Side-chain swaps in an antibody against a DUF5615 protein

The starting design is an antibody Fv set against a DUF5615 domain-containing protein from Methanomicrobia. All structures and binding effects described here come from a prediction model, not from the bench.

Target: MRIVIDENVSYGVVERLRMKGHDVIPISELPARGISDEDVYALTVREQAVLVTRDYHFTNPIRFPAEKTAGIIYIRHGNLKSEEEIMLMENFLHEYDPEVFLGKLVTLYRDSVKIR

Starting design: VH: QVQLVQSGAEVKKPGSSVKVSCKASGGTFGFNVSGWVRQAPGQGLEWVGSVNVLFGTANYARKFQGRVTITADKSSNIAYMELTSLRFEDTAVYYCARNHRGDPNSDDPSISFGLGVWGQGTTVTVSS VL: QSALTQPPSASGSPGQSVTISCTGTYNDDDDIDDVSWYQQHAGKVPKLMIFEDDIRPSGVPDRFSGSKSGNTASLTVSGLQAEDEADYYCSSYDIDRDKYVFGGGTKLTVL

Predicted structure:
């Protein structure tokens, strides 16, 4: 699966998802100058990728319609440790087939999953 | 259909401890919370604490901090609540519960914070 | 430390609508969030009636509805029936602290 990882997500997520065979495009490895939320979204759409982010701005359905992407995964929990963030992402992708969240907004909480 | 089956009623003396078990059957705790709620006679529902079964980490209501330990054993599919230094006011029915989960192939595949599956309750009586 | 305040009792006649309020102590646009409602008949285990402020689980009659505005959530029971006589509890989930809070409960009497 092709996955764009926003720079506010733990780099351990990038490493773990690559180990699982995903095609991961971390924003942190791109030229950083002038990269806006709109640029991140446009890249996600162009690559037909899943976006993983901790930025609540990507939950705005007018600015960032999830239906044009393979899905937007928003991690909503400011106090997650890096290990917990990695486990949460790995477990979500293990339990949910991509077809379930294709073109949808997923909000991941420590203890809950919302798929819209 | 997940069912939560709790251990049986207990009579305890003040100052002792109780450990209540909660086994999920017909499914697992999995990517879910084991929540614990008690109800003293004639009183309302009171959240005691929860454990995230994936991470094994727990959160407790302030009132119970230092006296309660909530754990989950992923391999056996059992969660536990242990309450120590028991007092007469700890006499209550103790419920375990799990968050409500929609069908992954439905219009709502979400896992909610609402507690949708409840055990039958375990009566703990603290008397001298 | 959040608290949820419910009226201790409510009543209505068959066929009427009754609304039970649930108000948080936190009052600055950090609204109470993820409100659930539970019904408990005497001697029975609680039953989830509403989650995520206004969503009914499968099998809950549509005469039960939830709403939330700011720091106050409401459960409305329309077309009141005798079997609706029970205790009703609201709860909220504090996402940042990973904690549940329950209201004190409302005894609904059907006259």
């Amino acid at each position: 699966m092709r996955i764009v990882i926003d720079e506010n997500v733990s780099y351990g997520v990038v490493e773990r998802l690559r180990m699982k065979g995903h095609d991961v495009i971390p924003i942190s490895e791109l030229p950083a100058r002038g990269i806006s939320d709109e640029d991140v979204y446009a890249l996600t759409v162009r690559e037909q990728a899943v976006l993983v982010t901790r930025d609540y701005h990507f939950t705005n359905p007018i600015r960032f319609p999830a239906e044009k992407t393979a899905g937007i995964i928003y991690i909503r929990h400011g106090n997650l440790k890096s290990e917990e963030e990695i486990m949460l992402m790995e477990n979500f992708l293990h339990e949910y087939d991509p077809e379930v969240f294709l073109g949808k907004l997923v909000t991941l909480y420590r203890d809950s999953v919302k798929i819209r | 259909q997940v069912q939560l089956v709790q251990s049986g009623a207990e009579v305890k003396k003040p100052g002792s401890s109780v450990k209540v078990s909660c086994k999920a059957s017909g499914g697992t705790f999995g990517f879910n919370v084991s929540g614990w709620v008690r109800q003293a006679p004639g009183q309302g529902l009171e959240w005691v604490g929860s454990v995230n079964v994936l991470f094994g980490t727990a959160n407790y209501a302030r009132k119970f901090q230092g006296r309660v330990t909530i754990t989950a054993d992923k391999s056996s599919n059992i969660a536990y609540m242990e309450l120590t230094s028991l007092r007469f006011e700890d006499t209550a029915v103790y419920y375990c519960a799990r968050n409500h989960r929609g069908d992954p192939n439905s219009d709502d595949p979400s896992i909610s914070f609402g507690l949708g599956v409840w055990g039958q309750g375990t009566t703990v009586t603290v008397s001298s | 430390q959040s608290a949820l305040t419910q009226p201790p009792s409510a009543s209505g006649s068959p066929g009427q609508s009754v609304t039970i309020s649930c108000t948080g102590t936190y009052n600055d646009d950090d609204d109470i969030d993820d409100v659930s409602w539970y019904q408990q008949h005497a001697g029975k285990v609680p039953k989830l009636m509403i989650f995520e402020d206004d969503i009914r689980p499968s099998g809950v009659p549509d005469r039960f509805s939830g709403s939330k505005s700011g720091n106050t959530a409401s459960l409305t029971v329309s077309g009141l029936q005798a079997e609706d006589e029970a205790d009703y509890y609201c709860s909220s989930y504090d996402i940042d602290r990973d904690k549940y809070v329950f209201g004190g409960g409302t005894k609904l009497t059907v006259l």

Numbering is sequential along each chain, not by an antibody scheme. Antibody residues are marked heavy or light; unmarked ones are the target's.

Heavy CDR-H1 and CDR-H2 lie against the helix carrying E84, M87, L88 and N91. CDR-H3 follows the strand from V113 to I115. Both chains reach the loop around D111, and the light chain adds salt bridges.

1. What follows from heavy N52Y with heavy I111Y? Heavy N52 hydrogen-bonds to D111 and the R110 backbone, while heavy I111 packs on V113 and bonds through its backbone to S112 and V113. The pair brings a large predicted loss. No reliable binding pose emerges. Either tyrosine may be too bulky, but their effects cannot be separated.

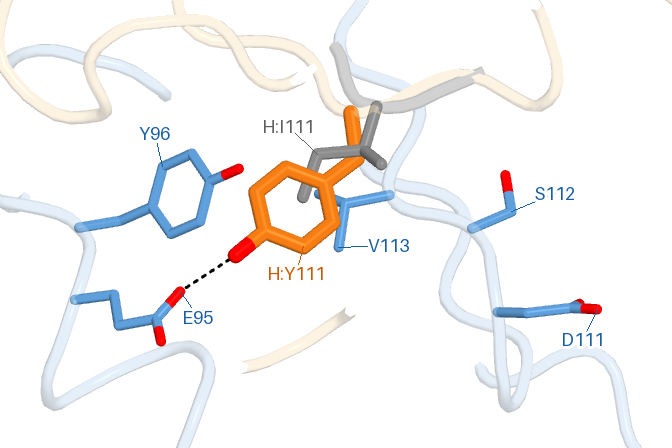
Heavy I111Y near D111, S112 and V113, with the old side chain gray, the new one orange and target residues blue. The close-ups each come from a single predicted structure, whose polar contacts are dashed; only those that persist from model to model count as bonds in the text.

2. How does heavy S110I with heavy I111Q fare? The serine hydrogen-bonds to the I115 backbone, and the isoleucine rests on V113. This variant comes out far behind in the prediction. The model cannot place it with confidence. Losing a hydroxyl, making a nonpolar contact polar, or both could spoil the fit along the strand.

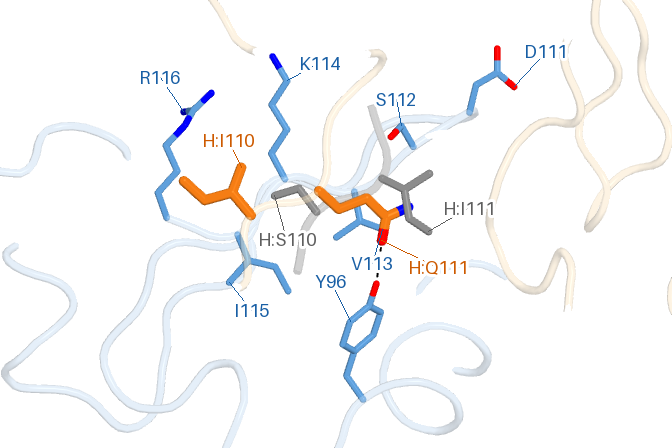
Heavy S110I and I111Q beside target residues D111 through R116.

3. What about heavy P109D with heavy S110H? The proline packs on V100 and I115 and bonds through its backbone to Y96; the serine bonds to the I115 backbone. The calculation strongly disfavors the pair. Its position on the target is uncertain. Aspartate plausibly suits those nonpolar neighbors poorly, and histidine may crowd the strand.

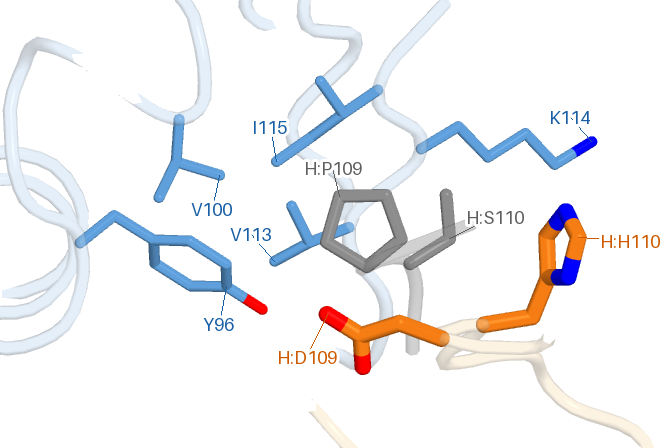
Heavy P109D and S110H laid onto the earlier design's pose, near Y96, V100 and I115.

4. What does heavy F55D do on its own? The phenylalanine lies against E84, M87, L88 and R110. The swap is predicted to be very harmful. No dependable pose remains, probably because a short acid cannot cover M87 and L88 and brings negative charge near E84.

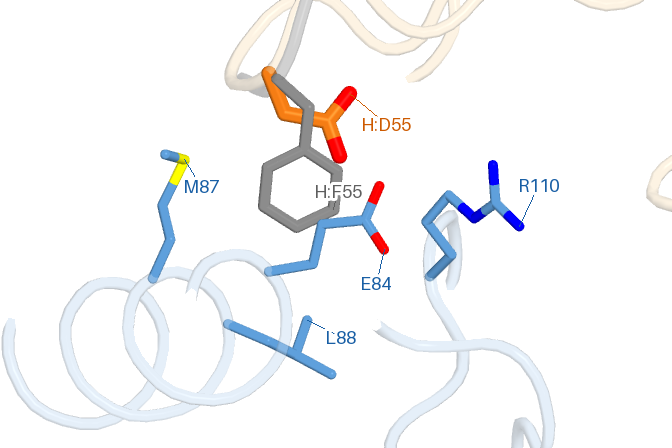
Heavy F55D with E84, M87, L88 and R110.

5. What comes of heavy S34V with light D98P? The serine has no steady target contact. The aspartate bonds to H77 and pairs with R110, but sits near the like-charged D111. The result is a predicted gain, and both swaps join the best design so far. The proline only grazes D111, the valine makes no steady contact, and light E52 trades its salt bridge with R116 for one with K114. Relieved repulsion may outweigh the lost bonds, though the valine could contribute indirectly.

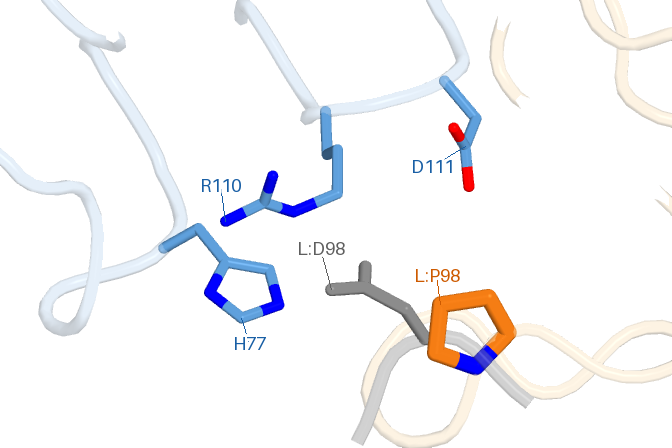
Light D98P near H77, R110 and D111.

6. How does light Y93F compare? The tyrosine hydrogen-bonds to D111. The variant comes out behind in the prediction. Phenylalanine hardly reaches D111, and heavy I111 loses its backbone bond to S112. Since only a hydroxyl is removed, its bond to the aspartate probably matters.

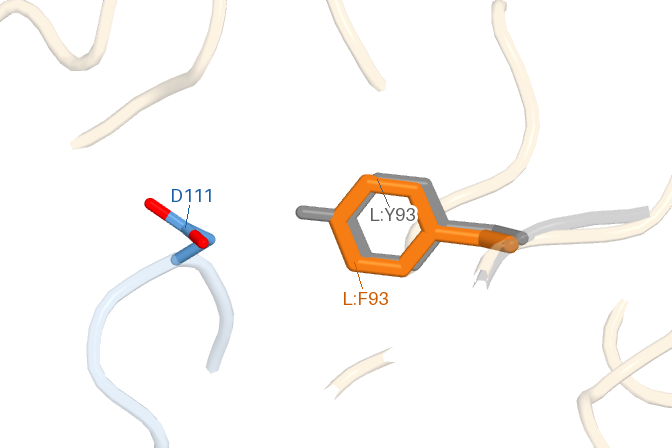
Light Y93F beside D111.

7. What happens with heavy F55R? Arginine replaces the ring that contacts E84, M87, L88 and R110. A large predicted loss follows. The model finds no convincing pose, although arginine could in principle pair with E84. With both charges faring badly here, the site seems to need a nonpolar side chain.

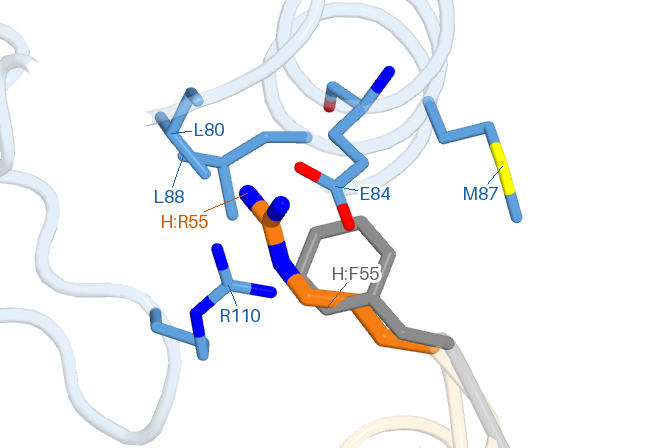
Heavy F55R laid onto the earlier design's pose, near E84, M87, L88 and R110.

8. Where does heavy F55L with light D54S land? The phenylalanine covers that same patch, while the aspartate has no lasting target contact. The calculation favors this pair, which is carried forward. Leucine keeps the ring's partners, and serine stays out of steady contact. Heavy P104 now packs on Y96, and light E52 lets go of K114. Nonpolar character without a ring appears sufficient, but neither swap can claim the gain alone.

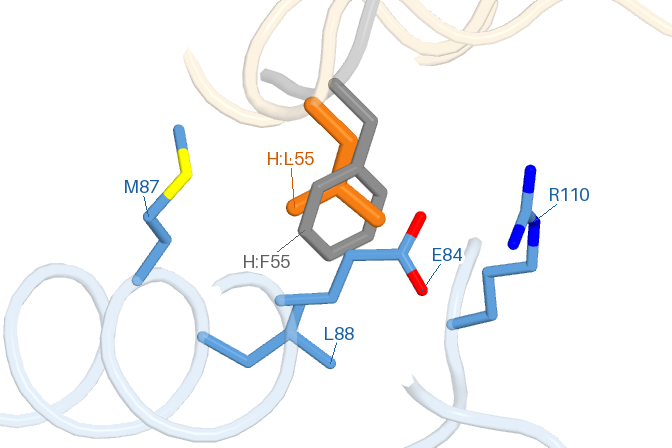
Heavy F55L with E84, M87, L88 and R110.

9. What is the effect of heavy S110V with light Y93R? The serine bonds to the I115 backbone, and the tyrosine bonds to and packs on D111. Together they are predicted to be very harmful. Arginine does form a salt bridge with D111, but valine merely brushes V113, and the backbone bonds from heavy P109 to Y96 and heavy I111 to S112 disappear. The new bridge apparently cannot offset a loosened CDR-H3.

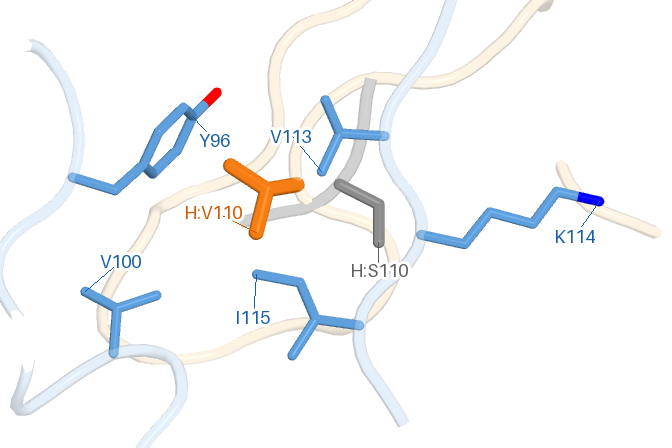
Heavy S110V near V113, K114 and I115.

10. How does heavy F113M perform? The ring packs on Y109, D111 and S112. Methionine comes out ahead in the prediction and is kept. It stays on D111 and S112 but leaves Y109. Heavy S110 gains a bond to the V113 backbone and light E52 regains its bridge to K114, while heavy I111 loses its bond to S112 and light Y93 its packing on D111. A flexible side chain may let CDR-H3 settle better along the strand.

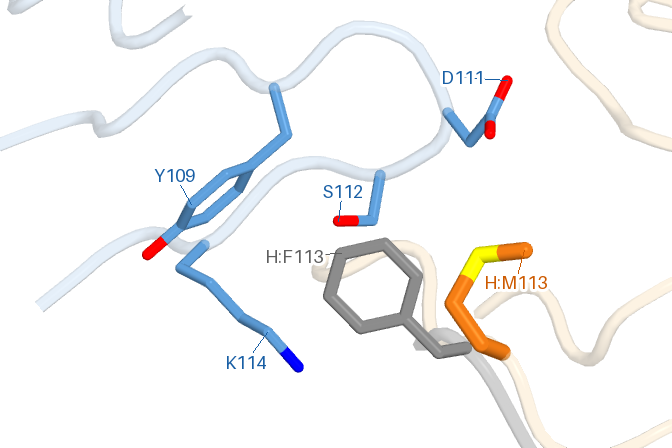
Heavy F113M among Y109, D111, S112 and K114.

11. What results from heavy R101Y with heavy S110T? The arginine forms a salt bridge with E95, and the serine bonds to the backbones of V113 and I115. The calculation disfavors the variant. Both new residues make only glancing contact, and new bonds from heavy N105 to the E95 and D97 backbones seemingly fail to compensate. Threonine retains a hydroxyl, but its extra methyl may hinder bonding; the lost bridge could equally be responsible.

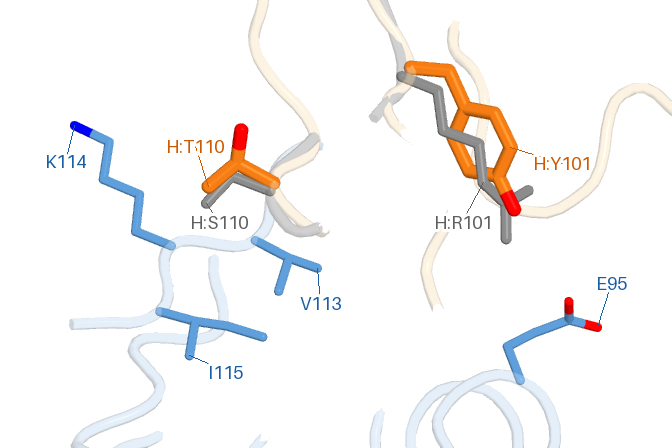
Heavy R101Y and S110T near E95, V113, K114 and I115.

12. What does heavy I111L change? The isoleucine packs on S112 and V113 and pairs backbone to backbone with V113. The swap is predicted to be harmless but no real help, so isoleucine stays. Leucine keeps those contacts, suggesting that either shape fits. Heavy R101 gains contacts with the E95 backbone and Y96, while heavy F31 slips off L88 and V113.

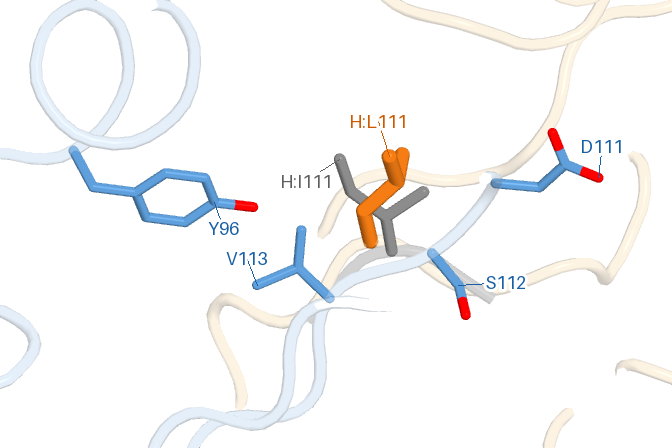
Heavy I111L near Y96, D111, S112 and V113.

13. How do heavy L54Q and heavy P104Y do together? The leucine packs on M87, L88 and N91, and the proline on Y96. They fall far behind in the prediction. Tyrosine packs on Y96 and V100 and bonds to D97, and heavy F31 reaches E95, but glutamine keeps only N91. Uncovering M87 and L88 may be the cost, though removing proline could also unsettle CDR-H3.

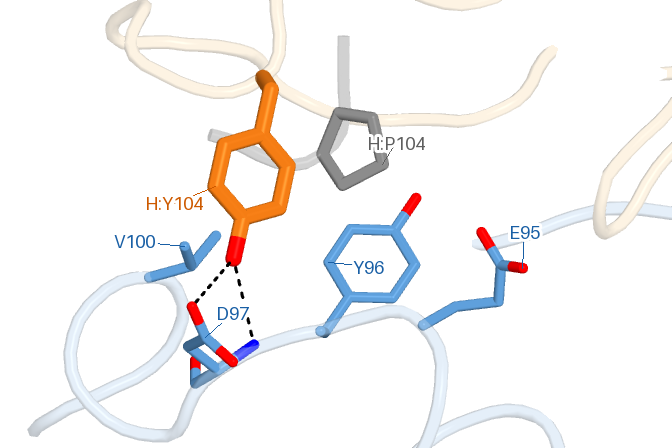
Heavy P104Y with E95, Y96, D97 and V100.

14. What about heavy L54K alone? It replaces the same leucine on M87, L88 and N91. The predicted loss is large. Lysine scarcely meets M87 and N91 and leaves L88, although heavy N105 gains a bond to the D97 backbone. This single swap supports the inference that the helix needs nonpolar cover here.

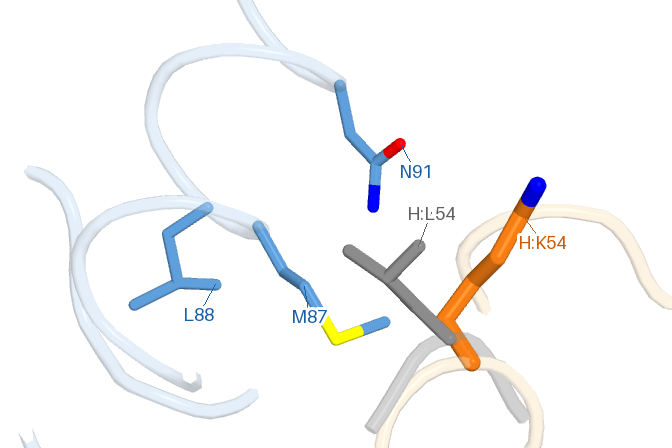
Heavy L54K beside M87, L88 and N91.

15. What does heavy F31L bring? In the best design so far, the ring packs on L88, N91 and V113. The swap is predicted to be helpful and is kept. Leucine holds L88, exchanges N91 and V113 for D111 and S112, and bonds through its backbone to E95. The smaller side chain may fit more easily between helix and loop.

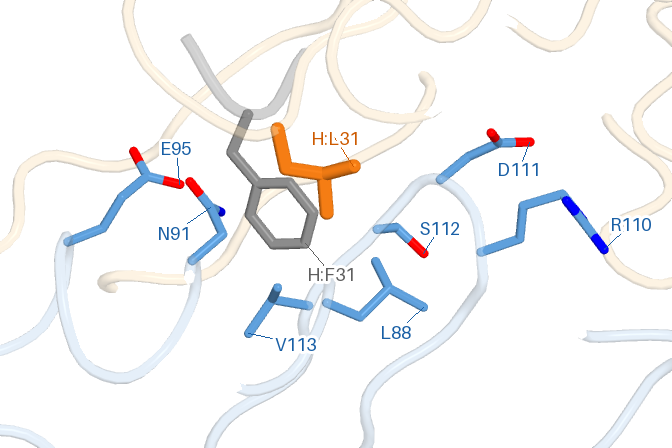
Heavy F31L among L88, N91, E95, D111, S112 and V113.

The best design overall combines heavy F31L, S34V, F55L and F113M with light D54S and D98P. It comes out far ahead of the start in the prediction, with a confidently modelled interface.

Final design: VH: QVQLVQSGAEVKKPGSSVKVSCKASGGTFGLNVVGWVRQAPGQGLEWVGSVNVLLGTANYARKFQGRVTITADKSSNIAYMELTSLRFEDTAVYYCARNHRGDPNSDDPSISMGLGVWGQGTTVTVSS VL: QSALTQPPSASGSPGQSVTISCTGTYNDDDDIDDVSWYQQHAGKVPKLMIFEDSIRPSGVPDRFSGSKSGNTASLTVSGLQAEDEADYYCSSYDIDRPKYVFGGGTKLTVL

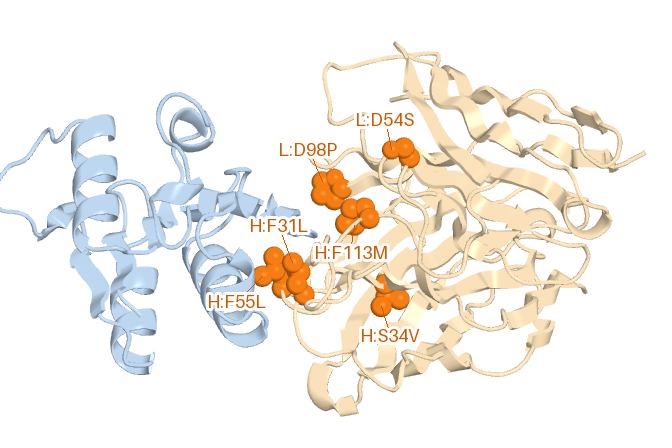
The whole final complex, with the target pale blue, the antibody pale orange and side chains that differ from the start as orange spheres.

Against this target, the predictions favor nonpolar cover for the helix around M87 and L88, supplied by leucines at heavy 31, 54 and 55. Around D111, they favor hydrogen-bond donors, light Y93 and probably heavy N52, with flexible methionine at heavy 113. Along the strand, the favored design keeps proline at heavy 109, a small serine at heavy 110 for backbone bonds, and isoleucine at heavy 111, where leucine does about as well. Heavy R101 and light D96 supply salt bridges to E95 and R76. The evidence for heavy 52, 101, 109 and 110 comes only from paired swaps.

The predictions argue against charge at heavy 54 or 55 and against removing the light Y93 hydroxyl. More tentatively, they disfavor enlarging heavy S110, making heavy 111 polar or aromatic, and placing an acid next to D111.